The target is the ribosomal protein S18 acetylase RimI-like enzyme.

Target sequence: MTVLHRISPAMASHYKAVRLRALLDTPNAFGSTYLRESQFTEEEWSKRAANLDGERAVGYLALDGGQYCGIVGCFMHEDDPLKANLVSMWVAPEYRRLGVGRLLVDAVQSWAADRGVKTLLLMVTSCNQDAMEFYRRIGFSMTGRTEPYPNDPALIEHEMSTQLA

Starting binder sequence: MTTLEELMEKARTSDEALKGLMMYLMSSRGVPVTPEDNNAESLIRLARGMSKEDRQKLLREMMN

Predicted starting complex, target first:
Amino acid sequence: MTVLHRISPAMASHYKAVRLRALLDTPNAFGSTYLRESQFTEEEWSKRAANLDGERAVGYLALDGGQYCGIVGCFMHEDDPLKANLVSMWVAPEYRRLGVGRLLVDAVQSWAADRGVKTLLLMVTSCNQDAMEFYRRIGFSMTGRTEPYPNDPALIEHEMSTQLA
Amino acid sequence: MTTLEELMEKARTSDEALKGLMMYLMSSRGVPVTPEDNNAESLIRLARGMSKEDRQKLLREMMN
């Protein structure tokens, strides 16, 4: 049974472990790198966790069988309270296609809807067809907007969105 | 090259700059976080001069 834990300063060590594992596992899915973030201090990880534990942001870790196996984050737009971005999405390879990803996205959608968000946005790299297919299957669609991928400007990121009730 | 592209490029090569920018952007109120080096402080000052939309893009990229 998979359960979700909100990220908070008390969860900083678990947040760090899962985030660094995600960066090692799937480096082309993220705007940051393992090399960069592995150098952060425990205090810096605690501050990052605290920033996800505020009124305008949330983070979740997925736990199954005593193992943390997934992560997602979300933050509201600074100047548009009707919009939020889903970020940091990762599911461990051994837990993929077992519903963990949907569980994480559902939690973000519920959190955002409770705060009045109408549009949930995300960016997915063009080389990550599995993620694009996953997001499409659970109700996201392409907006048509693209951006250069920060880690390799020869690649692009596609914006996808879903409307919240 | 835009200010956003400049900020992202510098943050890729400086962990202190990345940390400073992330703390500032996650504050959401524009309240300064204490930068740990000159690169972080410079990037935070540039980020304050950006449009809110460009700051949101930067936050999205750095948090993703």

All structures and outcomes here are computed predictions, not laboratory measurements.

Does the binder swap E16Y favour or disfavour binding to the target?

Prediction: It disfavours binding, so the starting design stays. An aromatic ring replaces an acid in the binder's second helix. Neither version can be placed reliably on the target, so contacts offer no explanation.

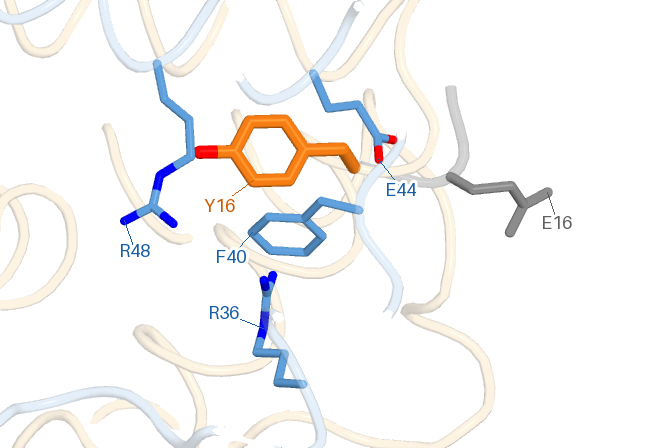
E16Y is shown with target Arg36, Phe40, Glu44 and Arg48, with the old side chain gray, the new one orange and target residues blue. These views use one predicted model apiece and draw its polar contacts as dashes; the discussion ignores those that don't recur across predictions.

Is the K10M mutant predicted to strengthen or weaken binding?

Prediction: It should strengthen it, and K10M is carried forward. The binder now takes a definite position, although its Met10, in the first helix, only grazes target Asn51. So faint a contact hardly explains the gain.

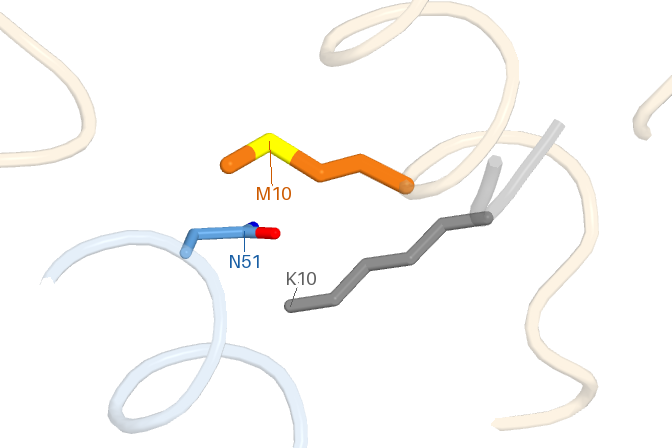
K10M is shown with target Asn51.

Compared with the best design so far, does L18A improve binding?

Prediction: Yes, modelled binding improves greatly, and L18A is kept. In the second helix, both leucine and alanine rest against target Phe40 and Glu44. The smaller residue may let this end of the helix settle closer: binder Thr13 now meets target Lys47, and binder Asp15 reaches target Thr41 and Glu44. Contacts from the fourth helix to target His77 and Leu52 are lost.

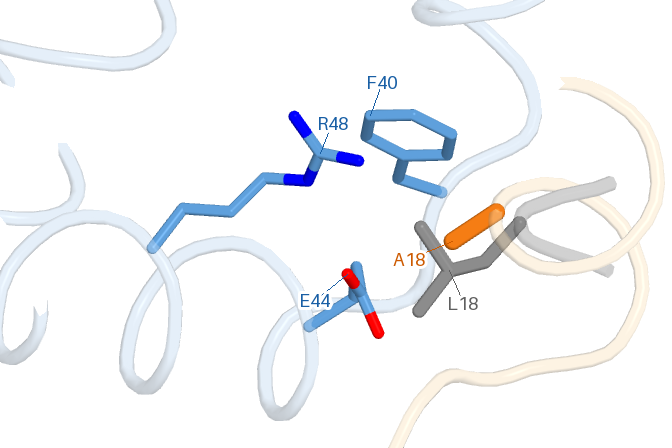
L18A is shown with target Phe40, Glu44 and Arg48.

Does E61Y favour or disfavour binding?

Prediction: It disfavours binding and is dropped. Binder Glu61, in the fourth helix, lies against target Pro150 and near the like-charged Glu157. Tyrosine keeps the proline contact and hydrogen-bonds to Glu157. That looks helpful, so the contacts do not explain the decline.

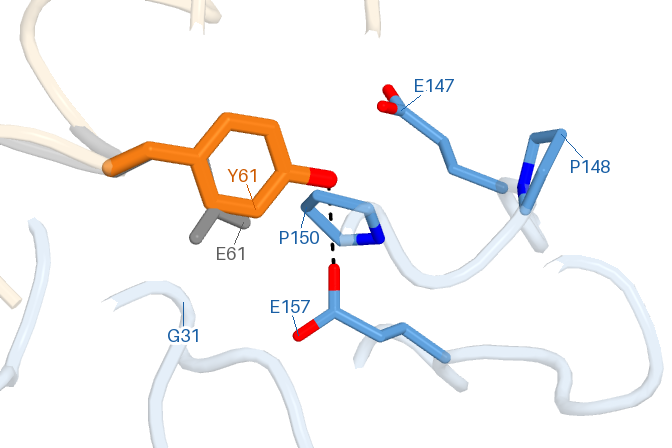
E61Y is shown with target Glu147, Pro150 and Glu157.

Is Y24Q expected to strengthen or weaken binding?

Prediction: Neither; predicted binding stays about the same, and Tyr24 remains. This second-helix residue leans on target Arg36 and hydrogen-bonds to target Asn151. Glutamine hydrogen-bonds to Arg36 instead, perhaps an even trade.

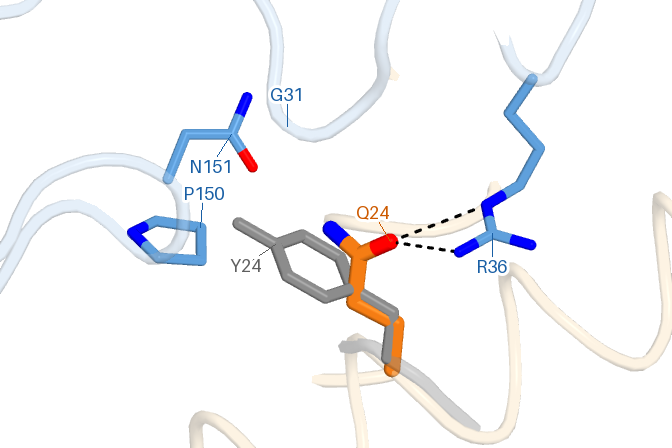
Y24Q is shown with target Arg36 and Asn151.

Does R60H improve binding over the best design so far?

Prediction: No, computed binding declines sharply. Binder Arg60, in the fourth helix, lies against target Phe75, Asn85 and Met123 and forms a salt bridge with target Glu147. Histidine loses Met123 and the salt bridge, probably because it is shorter and mostly uncharged.

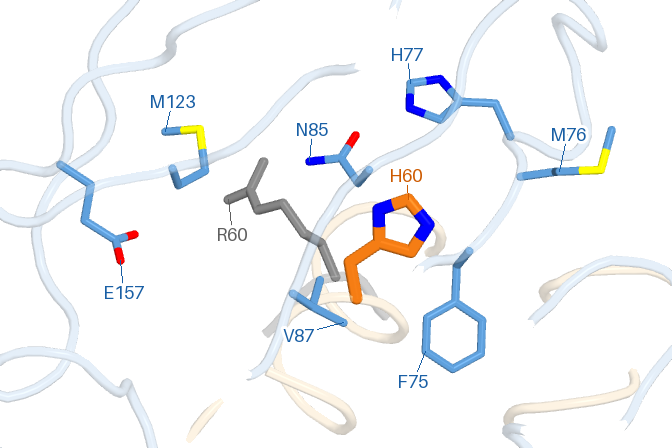
R60H is shown with target Phe75, Asn85 and Met123.

Does A18Q favour or disfavour binding?

Prediction: It strongly disfavours binding. Binder Ala18 sits against target Phe40 and Glu44, and with glutamine there the binder has no reliable placement. The longer, polar side chain may not fit this patch.

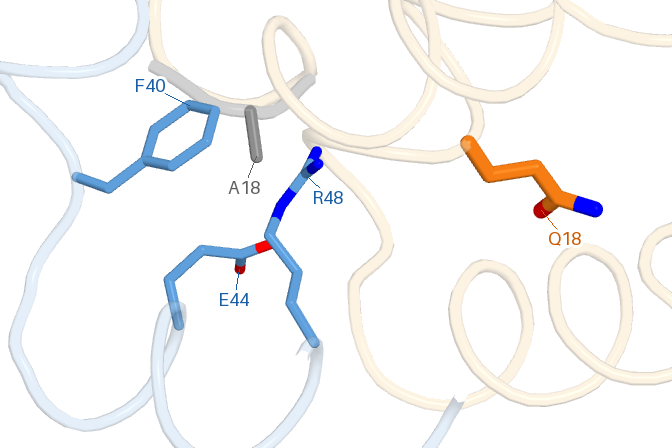
A18Q is shown with target Phe40, Glu44 and Arg48.

Is the L21D mutant predicted to strengthen or weaken binding?

Prediction: It should weaken it. Binder Leu21, in the second helix, contacts target Ser32 and Arg36. Aspartate hydrogen-bonds to Ser32 and touches Arg36 and Phe40, but brings negative charge near target Glu37. Repulsion may contribute, as may the loss of contacts from binder Leu25 to target Pro150 and binder Asn64 to target Ser88.

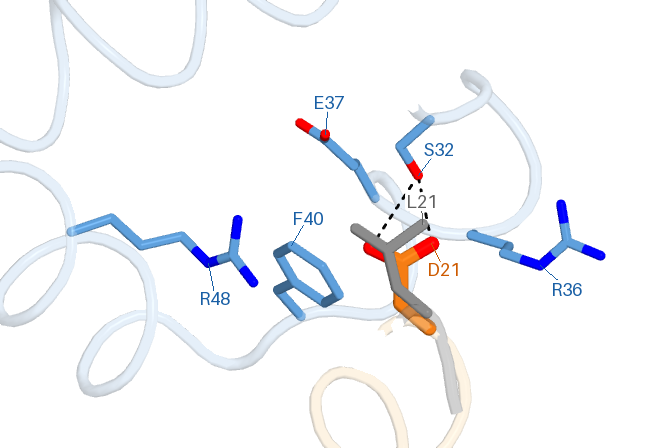
L21D is shown with target Ser32, Arg36, Glu37 and Phe40.

Compared with the best design so far, does Y24S improve binding?

Prediction: No, modelled binding is on a par, and the swap is not kept. Serine only brushes target Arg36 and lacks tyrosine's hydrogen bond to target Asn151. The ring seems dispensable, though a new contact between binder Met63 and target Leu52, also seen with Y24Q, may compensate.

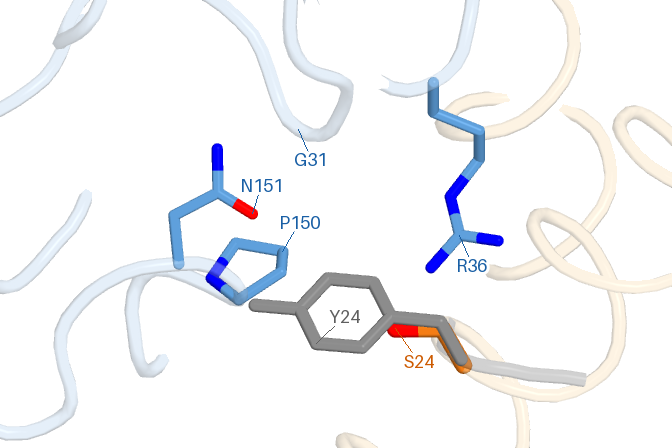
Y24S is shown with target Arg36 and Asn151.

Do A18K and L59F together favour or disfavour binding?

Prediction: They strongly disfavour binding. Beforehand, binder Ala18 meets target Phe40 and Glu44, while binder Leu59, in the fourth helix, scarcely reaches target Phe75. The mutant finds no dependable position, and this pair alone cannot show which swap is responsible.

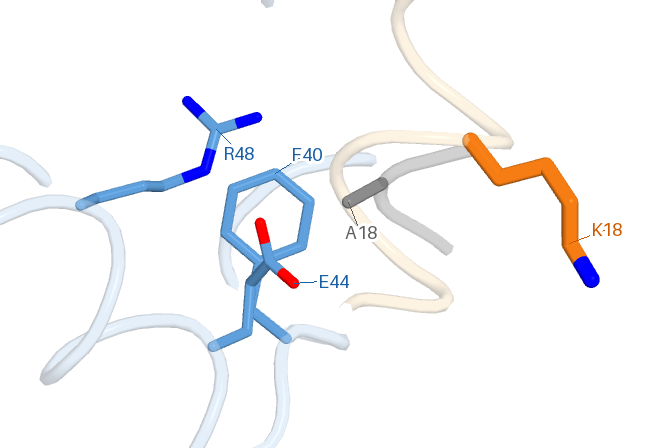
A18K is shown with target Phe40, Glu44 and Arg48.

Is A18K alone expected to strengthen or weaken binding?

Prediction: It should weaken it greatly. The binder's placement again becomes uncertain, so lysine is enough to account for the previous result. Although it could in principle pair with target Glu44, it is probably too long for the space beside target Phe40.

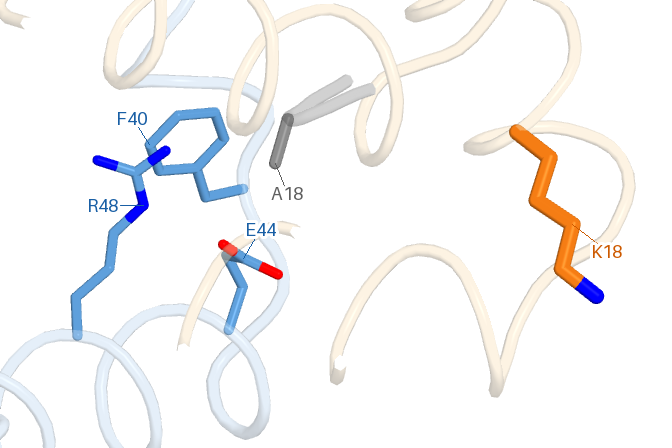
A18K is shown with target Phe40, Glu44 and Arg48.

Do Y24H and L59F together improve binding over the best design so far?

Prediction: Yes, computed binding improves, and both swaps are carried forward. Binder His24 keeps the hydrogen bond to target Asn151 but no longer leans on Arg36. Binder Phe59 packs against target Phe75, which leucine hardly reached. Binder Gly20, Lys52 and Met63 also gain contacts with target Arg36, Asp79 and Asn51, respectively. The aromatic pairing plausibly helps, but neither swap is tested alone.

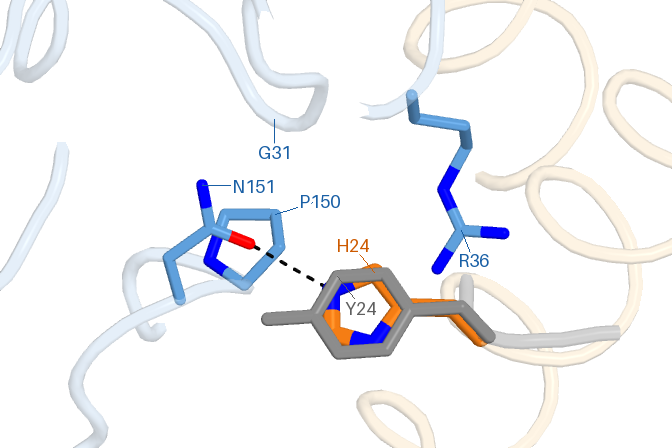
Y24H is shown with target Arg36 and Asn151.

Does L21S favour or disfavour binding?

Prediction: It disfavours binding. Serine only skims target Ser32 and Arg36, where leucine packs, and binder contacts with target Gly31, Asn51 and Ser88 are lost elsewhere. Together with L21D, this suggests that the site prefers nonpolar bulk.

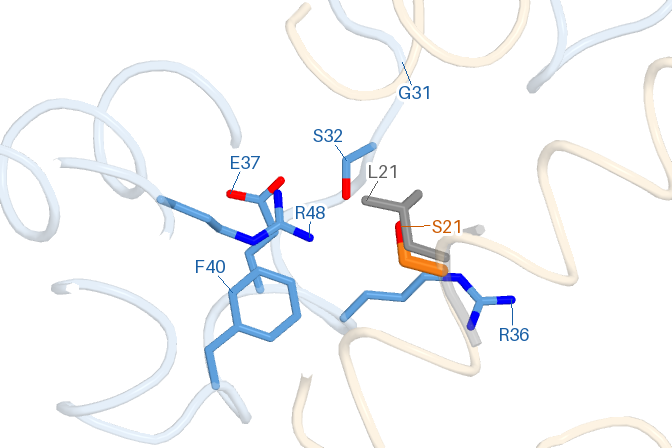
L21S is shown with target Gly31, Ser32 and Arg36.

Is the M10Q mutant predicted to strengthen or weaken binding?

Prediction: It should weaken it greatly. Glutamine turns methionine's faint contact with target Asn51 into a hydrogen bond, but the binder shifts. Despite new contacts elsewhere, its Thr2 and Thr3 lose their hold on target Glu78. Methionine may therefore matter mainly for positioning the binder.

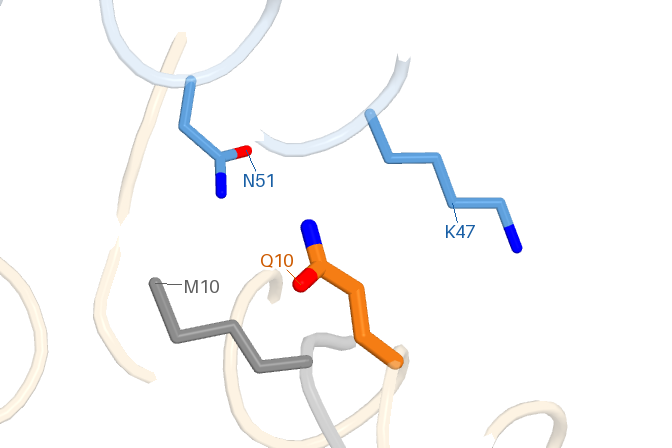
M10Q is shown with target Lys47 and Asn51.

Compared with the best design so far, do D15K and E61K improve binding?

Prediction: No, modelled binding declines steeply. Binder Asp15, in a loop, hydrogen-bonds to target Thr41 and, through its backbone, to target Glu44, despite their like charges. Lys15 holds no steady contact, whereas binder Lys61 still meets target Pro150. The binder shifts, and its Ala18 leaves target Phe40. Losing the loop's hydrogen bonds is a plausible cause, but the swaps are not separated.

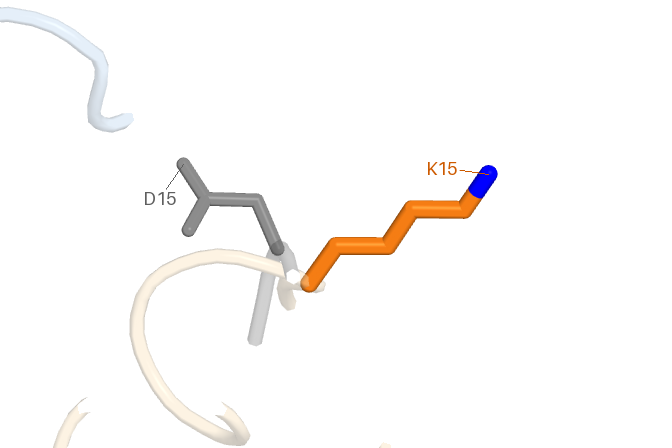
D15K is shown with no target residue close enough to be drawn.

Do T3V and A18D together favour or disfavour binding?

Prediction: They strongly disfavour binding. In the first helix, Val3 keeps the backbone hydrogen bond to target Glu78 but cannot make threonine's side-chain one. Binder Asp18 still touches target Phe40 and gains a salt bridge with target Arg48, yet sits against the like-charged Glu44. Nearby contacts with target Thr41 and Gln39 are lost. Either swap could contribute.

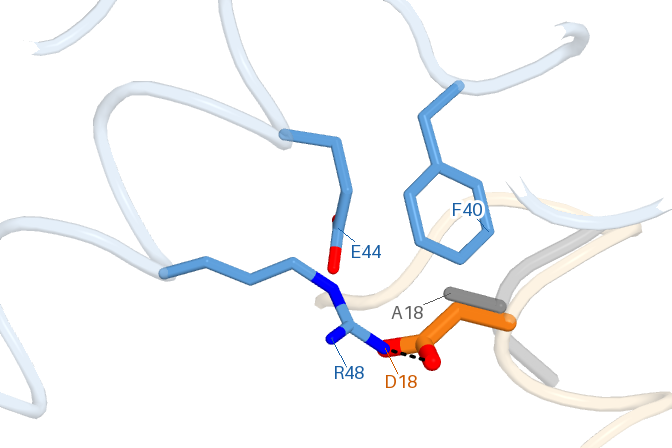
A18D is shown with target Phe40, Glu44 and Arg48.

Are S14R and R29K together expected to strengthen or weaken binding?

Prediction: They should weaken it. Binder Ser14, in a loop, only grazes target Glu44, whereas arginine forms a salt bridge with it and touches target Lys47. In the second helix, Lys29 loses arginine's salt bridge to target Glu147. Binder Lys57 also loses its bridge to Glu147, while binder Arg60 gains one and binder Glu61 brings a like charge close. This reshuffling may outweigh the new pairing, though neither swap is isolated.

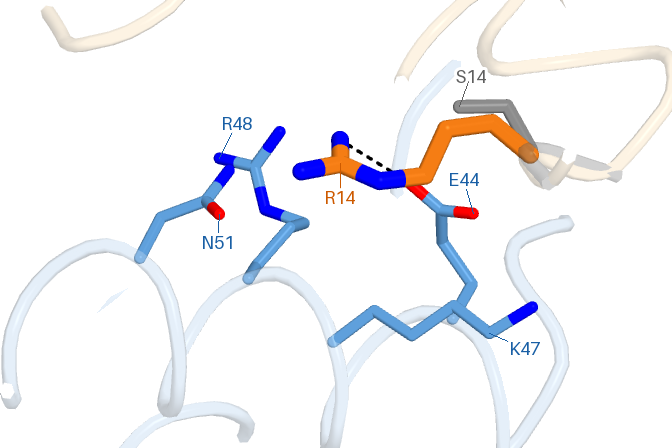
S14R is shown with target Glu44 and Lys47.

The best design overall carries K10M, L18A, Y24H and L59F, and is predicted to bind far better than the start.

Final binder sequence: MTTLEELMEMARTSDEAAKGLMMHLMSSRGVPVTPEDNNAESLIRLARGMSKEDRQKLFREMMN

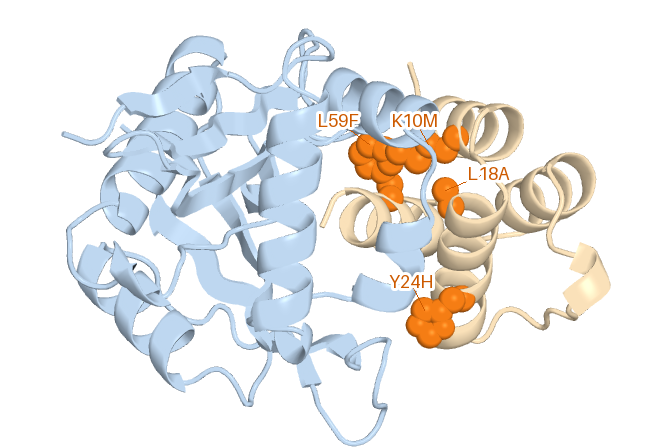
The final complex is shown with the target pale blue, the binder pale orange and side chains that differ from the start as orange spheres.

The predictions favour a small alanine at binder position 18, against target Phe40 and Glu44, a nonpolar leucine at 21, against target Ser32 and Arg36, and methionine at 10. They also favour a long, positive arginine at 60, across target Phe75, Asn85 and Met123, and glutamate over tyrosine at 61. Binder position 24 tolerates several polar side chains.

Paired swaps give less certain support to histidine at 24 with an aromatic ring at 59 beside target Phe75. The same caution applies to keeping binder Thr3, Asp15 and Arg29 as polar partners for target Glu78, Thr41 and Glu147, respectively.

The predictions argue against larger or charged residues at 18, small polar ones at 21, glutamine at 10 and histidine at 60, and against chasing a new hydrogen bond or salt bridge at the expense of existing contacts.